The starting design was a nanobody of 120 residues that sat against a largely helical surface of its target, a coiled coil domain-containing protein from Planctomycetales.

Target sequence: MSDEKSQLDELIASLKQQRDQLAVQIELGKAEAKEEWNKVTAKLDQLSKDYEPLKEAVETSATGVFEALKLVANEVQDGFQRVRKSL

Starting nanobody sequence: QVQLVESGGGLVQAGGSLRLSCAASGFKHKPIVMNWFRRAPGKEREFVAAILVGFGITFYTDSVQGRFTISRDHAKNTVSLQMNSLRPEDTAVYYCAAFAEEDGTSYSYWGQGTRVTVSA

Backbone model:
């Protein structure tokens, strides 16, 4: 449990850094890149909103939730790669 | 005030099917997770199924994987549990639960439970 939280913490932090790095470039991007950017950043925002209260929760139902959130984080990572290629 | 109300429990023969529903009301924001738990006589309450509301991702305890399906109706803010291929060991009181942030604080909410009895 704590190992999964640590991995997810690091992954989410990396995704936020990638978002900040790309944000400057996206203003010059084409409509396709901006559309993908909007989808990916919305997913990251939702991931952050869901993760923060769950990582503090003591409920025993958390085992599968962190794996599910990790899958979402990987989708965001792939999405930022697509945005980079579209710039 | 947040309320969760379960329905759909009953008596069913082994191998049969049953659909549970949970009506959620009073939430100002969408719950983060909606769950089903169950408590068999003489046992502790155990996790059955969950849906991560913002993403629609579902997950299940091993003993019900492939037999139970959790789903959510966004329009009516209800969560359902379709239970197929029921076994006597699925006999329990089933509880709807939700984890949500309200007024800046996170809470777990629980329904009253609905009884499911699976006869041999």
């Amino acid at each position: 449990m704590s190992d999964e939280k640590s991995q997810l913490d690091e992954l989410i932090a990396s995704l936020k850094q990638q978002r900040d790095q790309l944000a400057v470039q996206i203003e010059l991007g084409k409509a396709e890149a901006k559309e993908e950017w909007n989808k990916v950043t919305a997913k990251l925002d939702q991931l952050s909103k869901d993760y923060e209260p769950l990582k503090e929760a003591v409920e025993t139902s958390a085992t599968g939730v962190f794996e599910a959130l990790k899958l979402v984080a990987n989708e965001v990572q792939d999405g930022f790669q697509r945005v980079r290629k579209s710039l | 005030q947040v309320q969760l109300v379960e329905s759909g429990g009953g008596l069913v023969q082994a191998g049969g099917s049953l659909r549970l529903s949970c009506a959620a009301s009073g939430f100002k924001h969408k719950p983060i997770v909606m769950n089903w738990f169950r408590r068999a006589p003489g046992k502790e309450r155990e996790f059955v199924a969950a849906i991560l509301v913002g993403f629609g991702i579902t997950f299940y305890t091993d003993s019900v994987q492939g037999r139970f399906t959790i789903s959510r109706d966004h329009a009516k803010n209800t969560v359902s549990l379709q239970m197929n291929s029921l076994r006597p060991e699925d006999t329990a009181v089933y509880y709807c639960a939700a984890f949500a942030e309200e007024d800046g604080t996170s809470y777990s909410y629980w329904g009253q439970g609905t009884r499911v009895t699976v006869s041999a």

All structures and binding outcomes described here were computed predictions, not measurements. Numbering runs sequentially along each chain and follows no antibody convention.

All three binding loops reached the target. In CDR1, I32 lay against target D50, P53 and L54, and V33 also met target L54. In CDR2, L52 touched target L69, F55 rested among target K43, Q46, L47 and V72, and F59 covered target G64 and V65. In CDR3, F99 met target P53, L54 and A57, while S108 hydrogen-bonded to target E59. Framework residue F37 leaned on target S61. This design was the first reference, meaning the best design so far, from which each variant was made and against which it was judged.

Trial 1 made the replacements V53W in CDR2 and Y107V and S108T in CDR3, and with these, binding was predicted to be poorer. Of the original residues, only S108 had a steady contact, its hydrogen bond to target E59. The variant could not be placed reliably on the target, so its contacts offered no explanation.

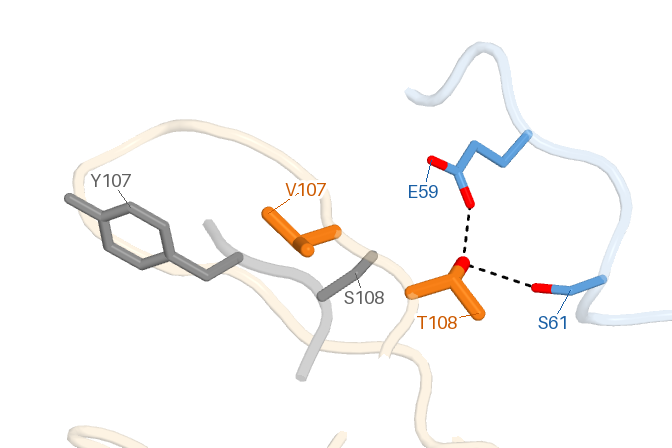
Replacements S108T and Y107V near target E59 and S61, with old side chains in gray, new ones in orange and target residues in blue. In every panel, a dashed line is a polar contact in that particular model; the description keeps to bonds found in a majority of the models.

Trial 2 combined I32T, L52P and S106F, one in each loop, which in the prediction left the nanobody binding far less tightly. I32 had lain against target D50, P53 and L54, and L52 against target L69, whereas S106 had only grazed target P53. No dependable complex emerged. Threonine offers less nonpolar surface than isoleucine and proline restricts the backbone, so either could have contributed.

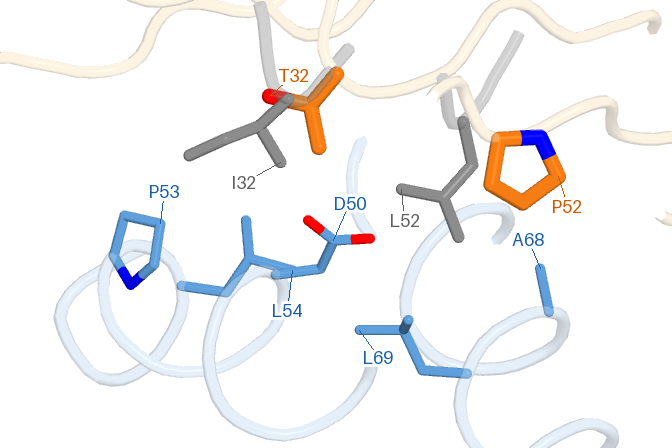
Replacements I32T and L52P with target D50, P53, L54, A68 and L69.

Trial 3 made I57V in CDR2, and predicted affinity stayed about level. Isoleucine had only brushed target A68 and V72, while the shorter valine settled against both and against target L71. The nanobody shifted, bringing its F47 to target G64, its W110 to target S61, and its N35 into a hydrogen bond with that serine's backbone. V33 lost target L54. The added contacts brought no clear advantage, and the reference was kept.

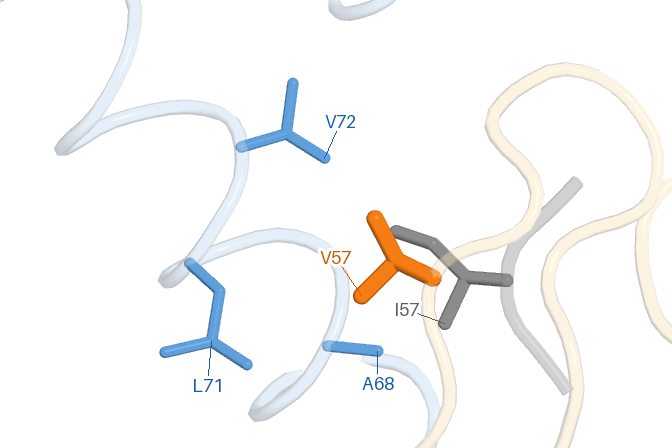
Replacement I57V with target A68, L71 and V72.

Trial 4 made E101D in CDR3, and the modeled grip on the target neither tightened nor loosened appreciably. Neither acidic side chain held a steady contact, which probably explained why shortening it mattered little. V33 again lost target L54 without evident cost.

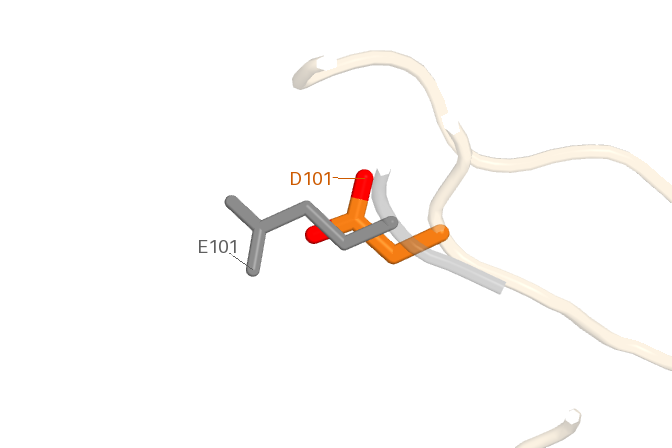
Replacement E101D, with no target residue near enough to be drawn.

Trial 5 joined G54S and F55T in CDR2 with F99V in CDR3, and in predicted binding the variant was severely impaired. G54 had lain at the edge of contact with target Q46 and D50. The F55 ring had spanned target K43, Q46, L47 and V72, and the F99 ring had covered target P53, L54 and A57. Smaller side chains might have left these surfaces bare, but the variant's placement was too uncertain to confirm it.

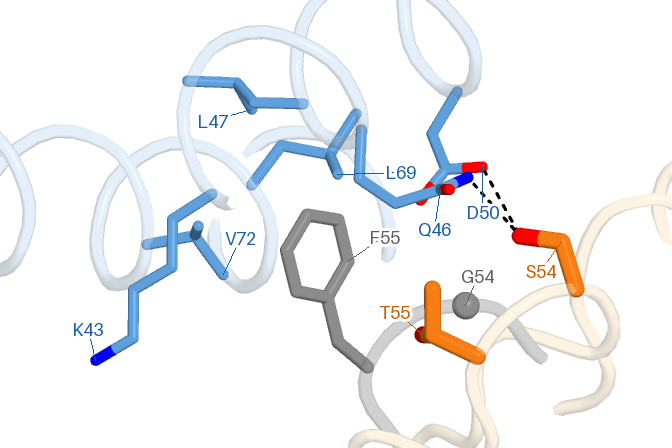
Replacements F55T and G54S with target K43, Q46, L47, D50, L69 and V72.

Trial 6 made I32M, G54E and F99Y, after which binding was expected to be far poorer. Again the complex had no trustworthy arrangement. I32 and F99 had shared the nonpolar patch at target P53 and L54, and both were altered at once. Glutamate at nanobody position 54 might also have been repelled by target D50, though the trial could not separate these effects.

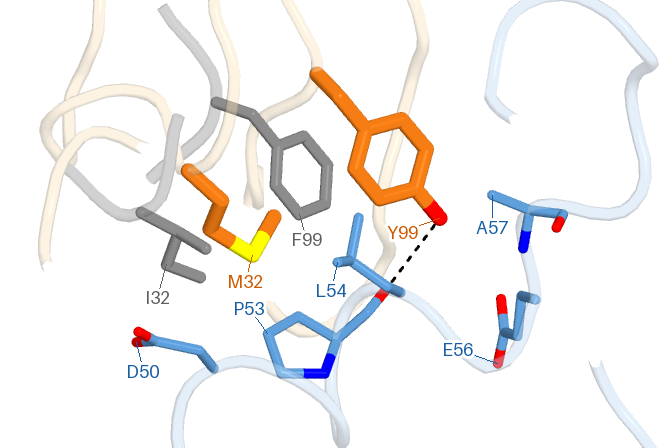
Replacements F99Y and I32M with target D50, P53, L54, E56 and A57.

Trial 7 combined K30R and V33A in CDR1 with I57V, which by prediction left the nanobody binding far more tightly. K30 had lacked a steady partner, whereas R30 lightly touched target Q46. V33 had met target L54, but A33 met target V65, and V57 nestled against target L71 and V72. As the nanobody shifted, F47 reached target G64, F99 traded target P53 and A57 for target S61 and A62, and I32 left target P53.

Since I57V alone had changed little, the gain presumably required one or both CDR1 replacements, perhaps acting with it. One plausible reading is that smaller side chains let the nanobody seat better along the target helix bearing V65 and V72. This variant became the reference, and all three replacements were carried forward.

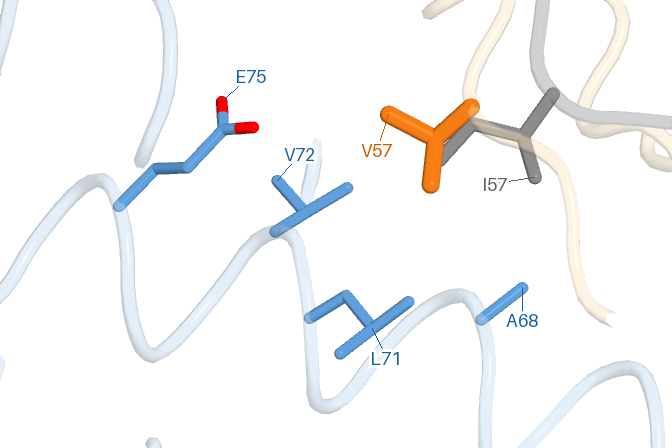
Replacement I57V with target A68, L71, V72 and E75.

Trial 8 made I32N, L52M and F55V, and the computed grip loosened greatly. In the reference, I32 met target D50 and L54, L52 met target A68 and L69, and F55 kept its broad contact around target L47 and V72. The new contacts could not be established. A polar amide, a more flexible chain and the loss of a ring could each have disturbed this largely nonpolar fit.

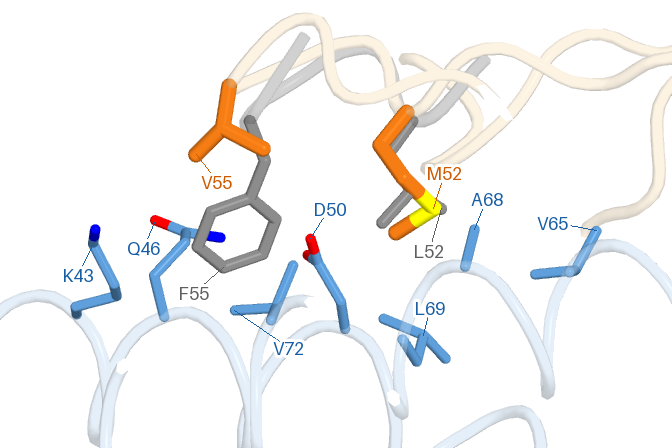
Replacements F55V and L52M, overlaid on the reference's pose, with target K43, Q46, D50, V65, A68, L69 and V72.

Trial 9 made I32R alone, and predicted affinity went down. Arginine stayed against target D50, formed a salt bridge with it and reached target P53, but gave up the isoleucine's contact with target L54. Charged groups must shed water to pair, and here the pairing apparently did not repay the lost hydrophobic contact.

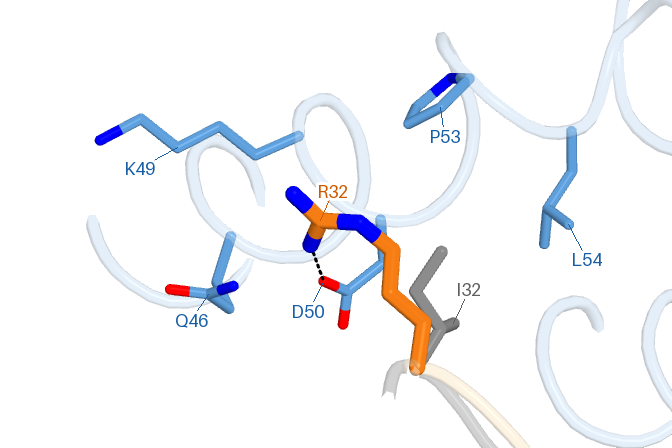
Replacement I32R with target Q46, K49, D50, P53 and L54.

Trial 10 introduced L52D, F55H and E101N, and with them binding was predicted to be much poorer. L52 had rested on target A68 and L69, F55 on the patch around target L47 and V72, and E101, in this reference, on target P53. The variant found no well-defined position. A charge beside nonpolar residues was a plausible liability, as was a smaller, more polar ring, but neither was tested alone.

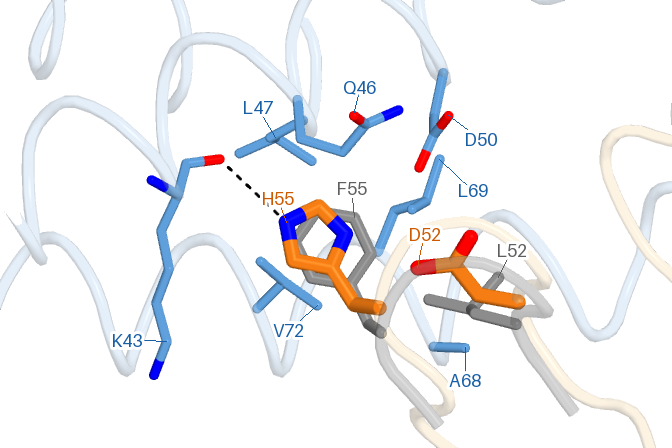
Replacements F55H and L52D with target K43, Q46, L47, D50, A68, L69 and V72.

Trial 11 made I32K, which was expected to leave the nanobody binding less tightly. Lysine formed a salt bridge with target D50 but lost the close fit of isoleucine against target D50 and L54. The agreement with I32R suggested that nonpolar contact at this position was worth more than a complementary charge.

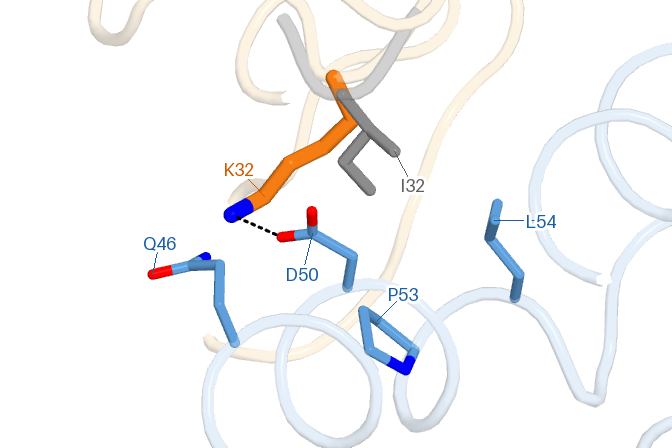
Replacement I32K with target Q46, D50, P53 and L54.

Trial 12 made S108T, and computed affinity was essentially flat. Threonine retained a hydroxyl group and with it the hydrogen bond to target E59. The reference stood. This tolerance pointed to V53W or Y107V as the source of the loss in trial 1, although that trial had used the earlier reference.

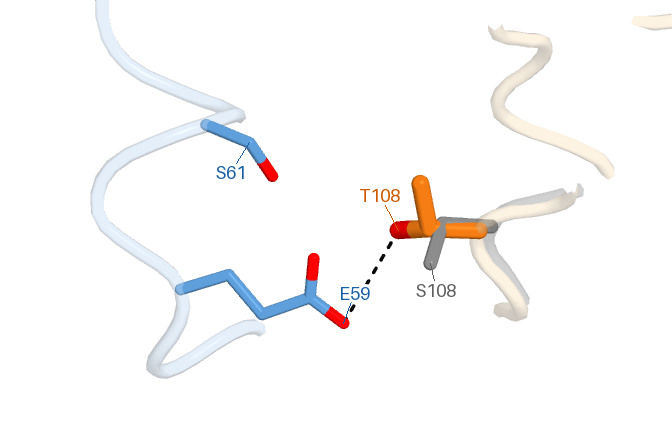
Replacement S108T with target E59 and S61.

Trial 13 combined R30Q, F59R and S108D, and the modeled grip loosened. Q30 lost the arginine's light touch on target Q46. R59 lay against target E67 and A68, as F59 had in the reference. D108 still touched target E59 but hydrogen-bonded to target S61 instead. Elsewhere, I32 slid from target L54 to P53, F99 moved from target S61 and A62 back to A57, and nanobody A50 reached target G64. This partial undoing of the rearrangement in trial 7 may have caused the loss, but no single replacement could be blamed.

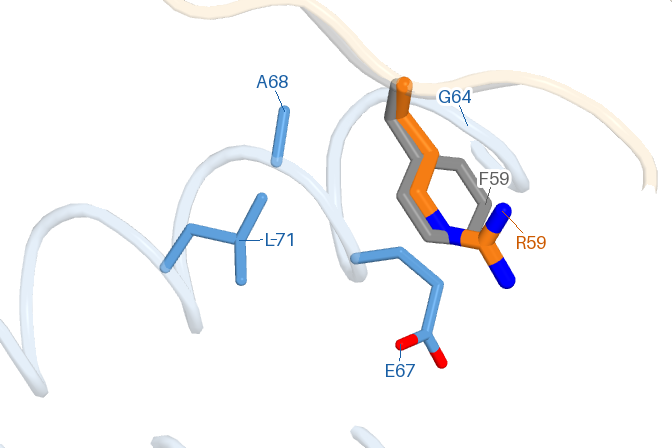
Replacement F59R with target G64, E67, A68 and L71.

Trial 14 made L52I, S106F and S108A, and as far as predicted binding went, the variant was impaired. I52 kept target A68 and L69 and added target V65. S106 had lain against target P53 and L54, whereas the bulkier F106 met target L54, A57 and E59. A108, lacking a hydroxyl, lost the hydrogen bond to target E59, and I32 parted from target L54. Such losses may have outweighed the new contacts.

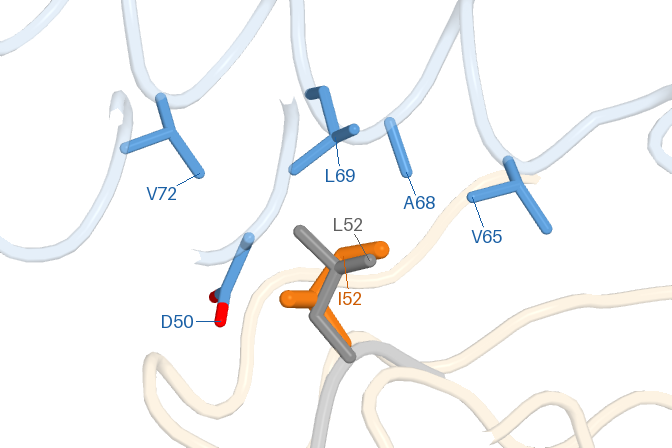
Replacement L52I with target D50, V65, A68, L69 and V72.

Trial 15 made T105R in CDR3, and with it binding was predicted to be better. Threonine had made no steady contact, and arginine itself only skimmed target P53. Elsewhere, however, R30 gained a salt bridge with target D50, while I32 stayed on target L54. The benefit may therefore have been indirect. T105R was carried forward in the new reference.

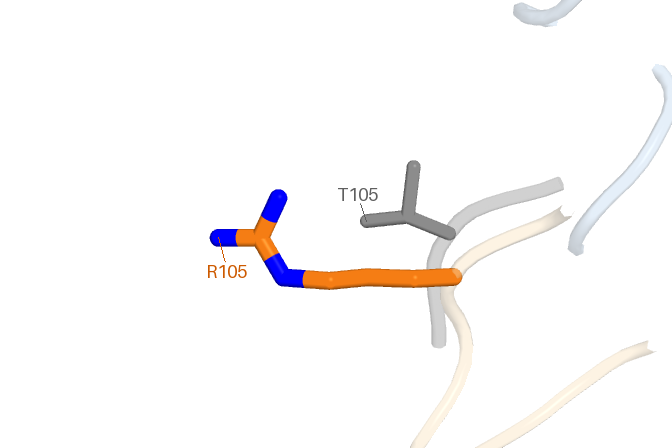
Replacement T105R, with no target residue near enough to be drawn.

Trial 16 made S106A, which in the prediction left the nanobody binding about as tightly. Serine had lain against target P53 and L54 and hydrogen-bonded to the proline's backbone. Alanine kept both contacts and made a hydrogen bond there through its own backbone, so the hydroxyl seemed dispensable. R105 gained target E56, while R30 lost its salt bridge to target D50. Either these changes offset each other or the bridge was not the main benefit in trial 15. The reference was retained.

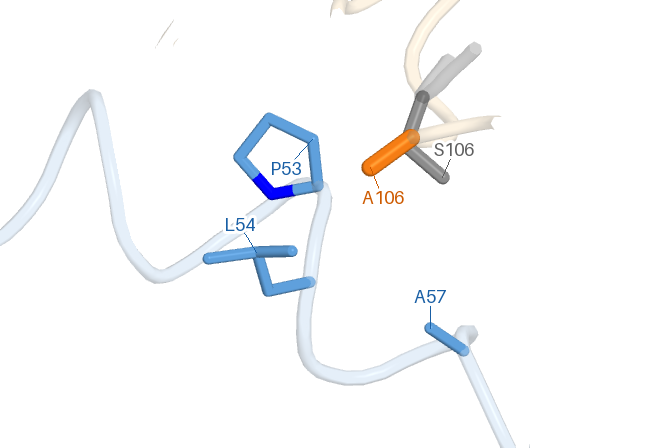
Replacement S106A with target P53, L54 and A57.

The best design overall was that of trial 15, which carried K30R, V33A, I57V and T105R. It was predicted to bind far better than the starting design, and its interface was modeled with confidence.

Final nanobody sequence: QVQLVESGGGLVQAGGSLRLSCAASGFKHRPIAMNWFRRAPGKEREFVAAILVGFGVTFYTDSVQGRFTISRDHAKNTVSLQMNSLRPEDTAVYYCAAFAEEDGRSYSYWGQGTRVTVSA

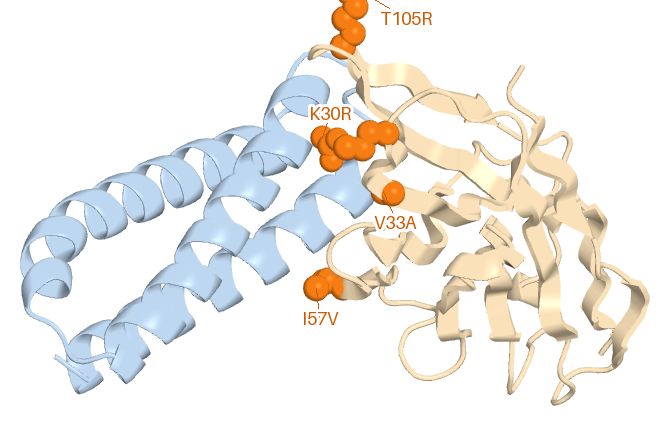
The whole final complex, with the target in pale blue, the nanobody in pale orange and the side chains that differ from the start as orange spheres.

For this target, the predictions favored a mainly nonpolar binding face fitted along the helices. Its core was I32 against target D50 and L54, L52 against target A68 and L69, aromatic F55 among target K43, Q46, L47 and V72, and aromatic F99 across target L54, S61, A62 and V65. The rings of F37, F47, F59 and W110 covered target S61 and G64. Small side chains, A33 at target V65 and V57 at target L71 and V72, were favored in combination with R30. Arginine suited the margins, at nanobody positions 30 and 105, while position 106 accepted serine or alanine and position 108 serine or threonine.

The predictions disfavored trading I32 for a positive charge, even one that paired with target D50. They also disfavored every combination that made L52, F55 or F99 smaller or more polar, although none of those replacements was tested alone. On this evidence, a binder does best to keep its hydrophobic core and place added charge at the edge.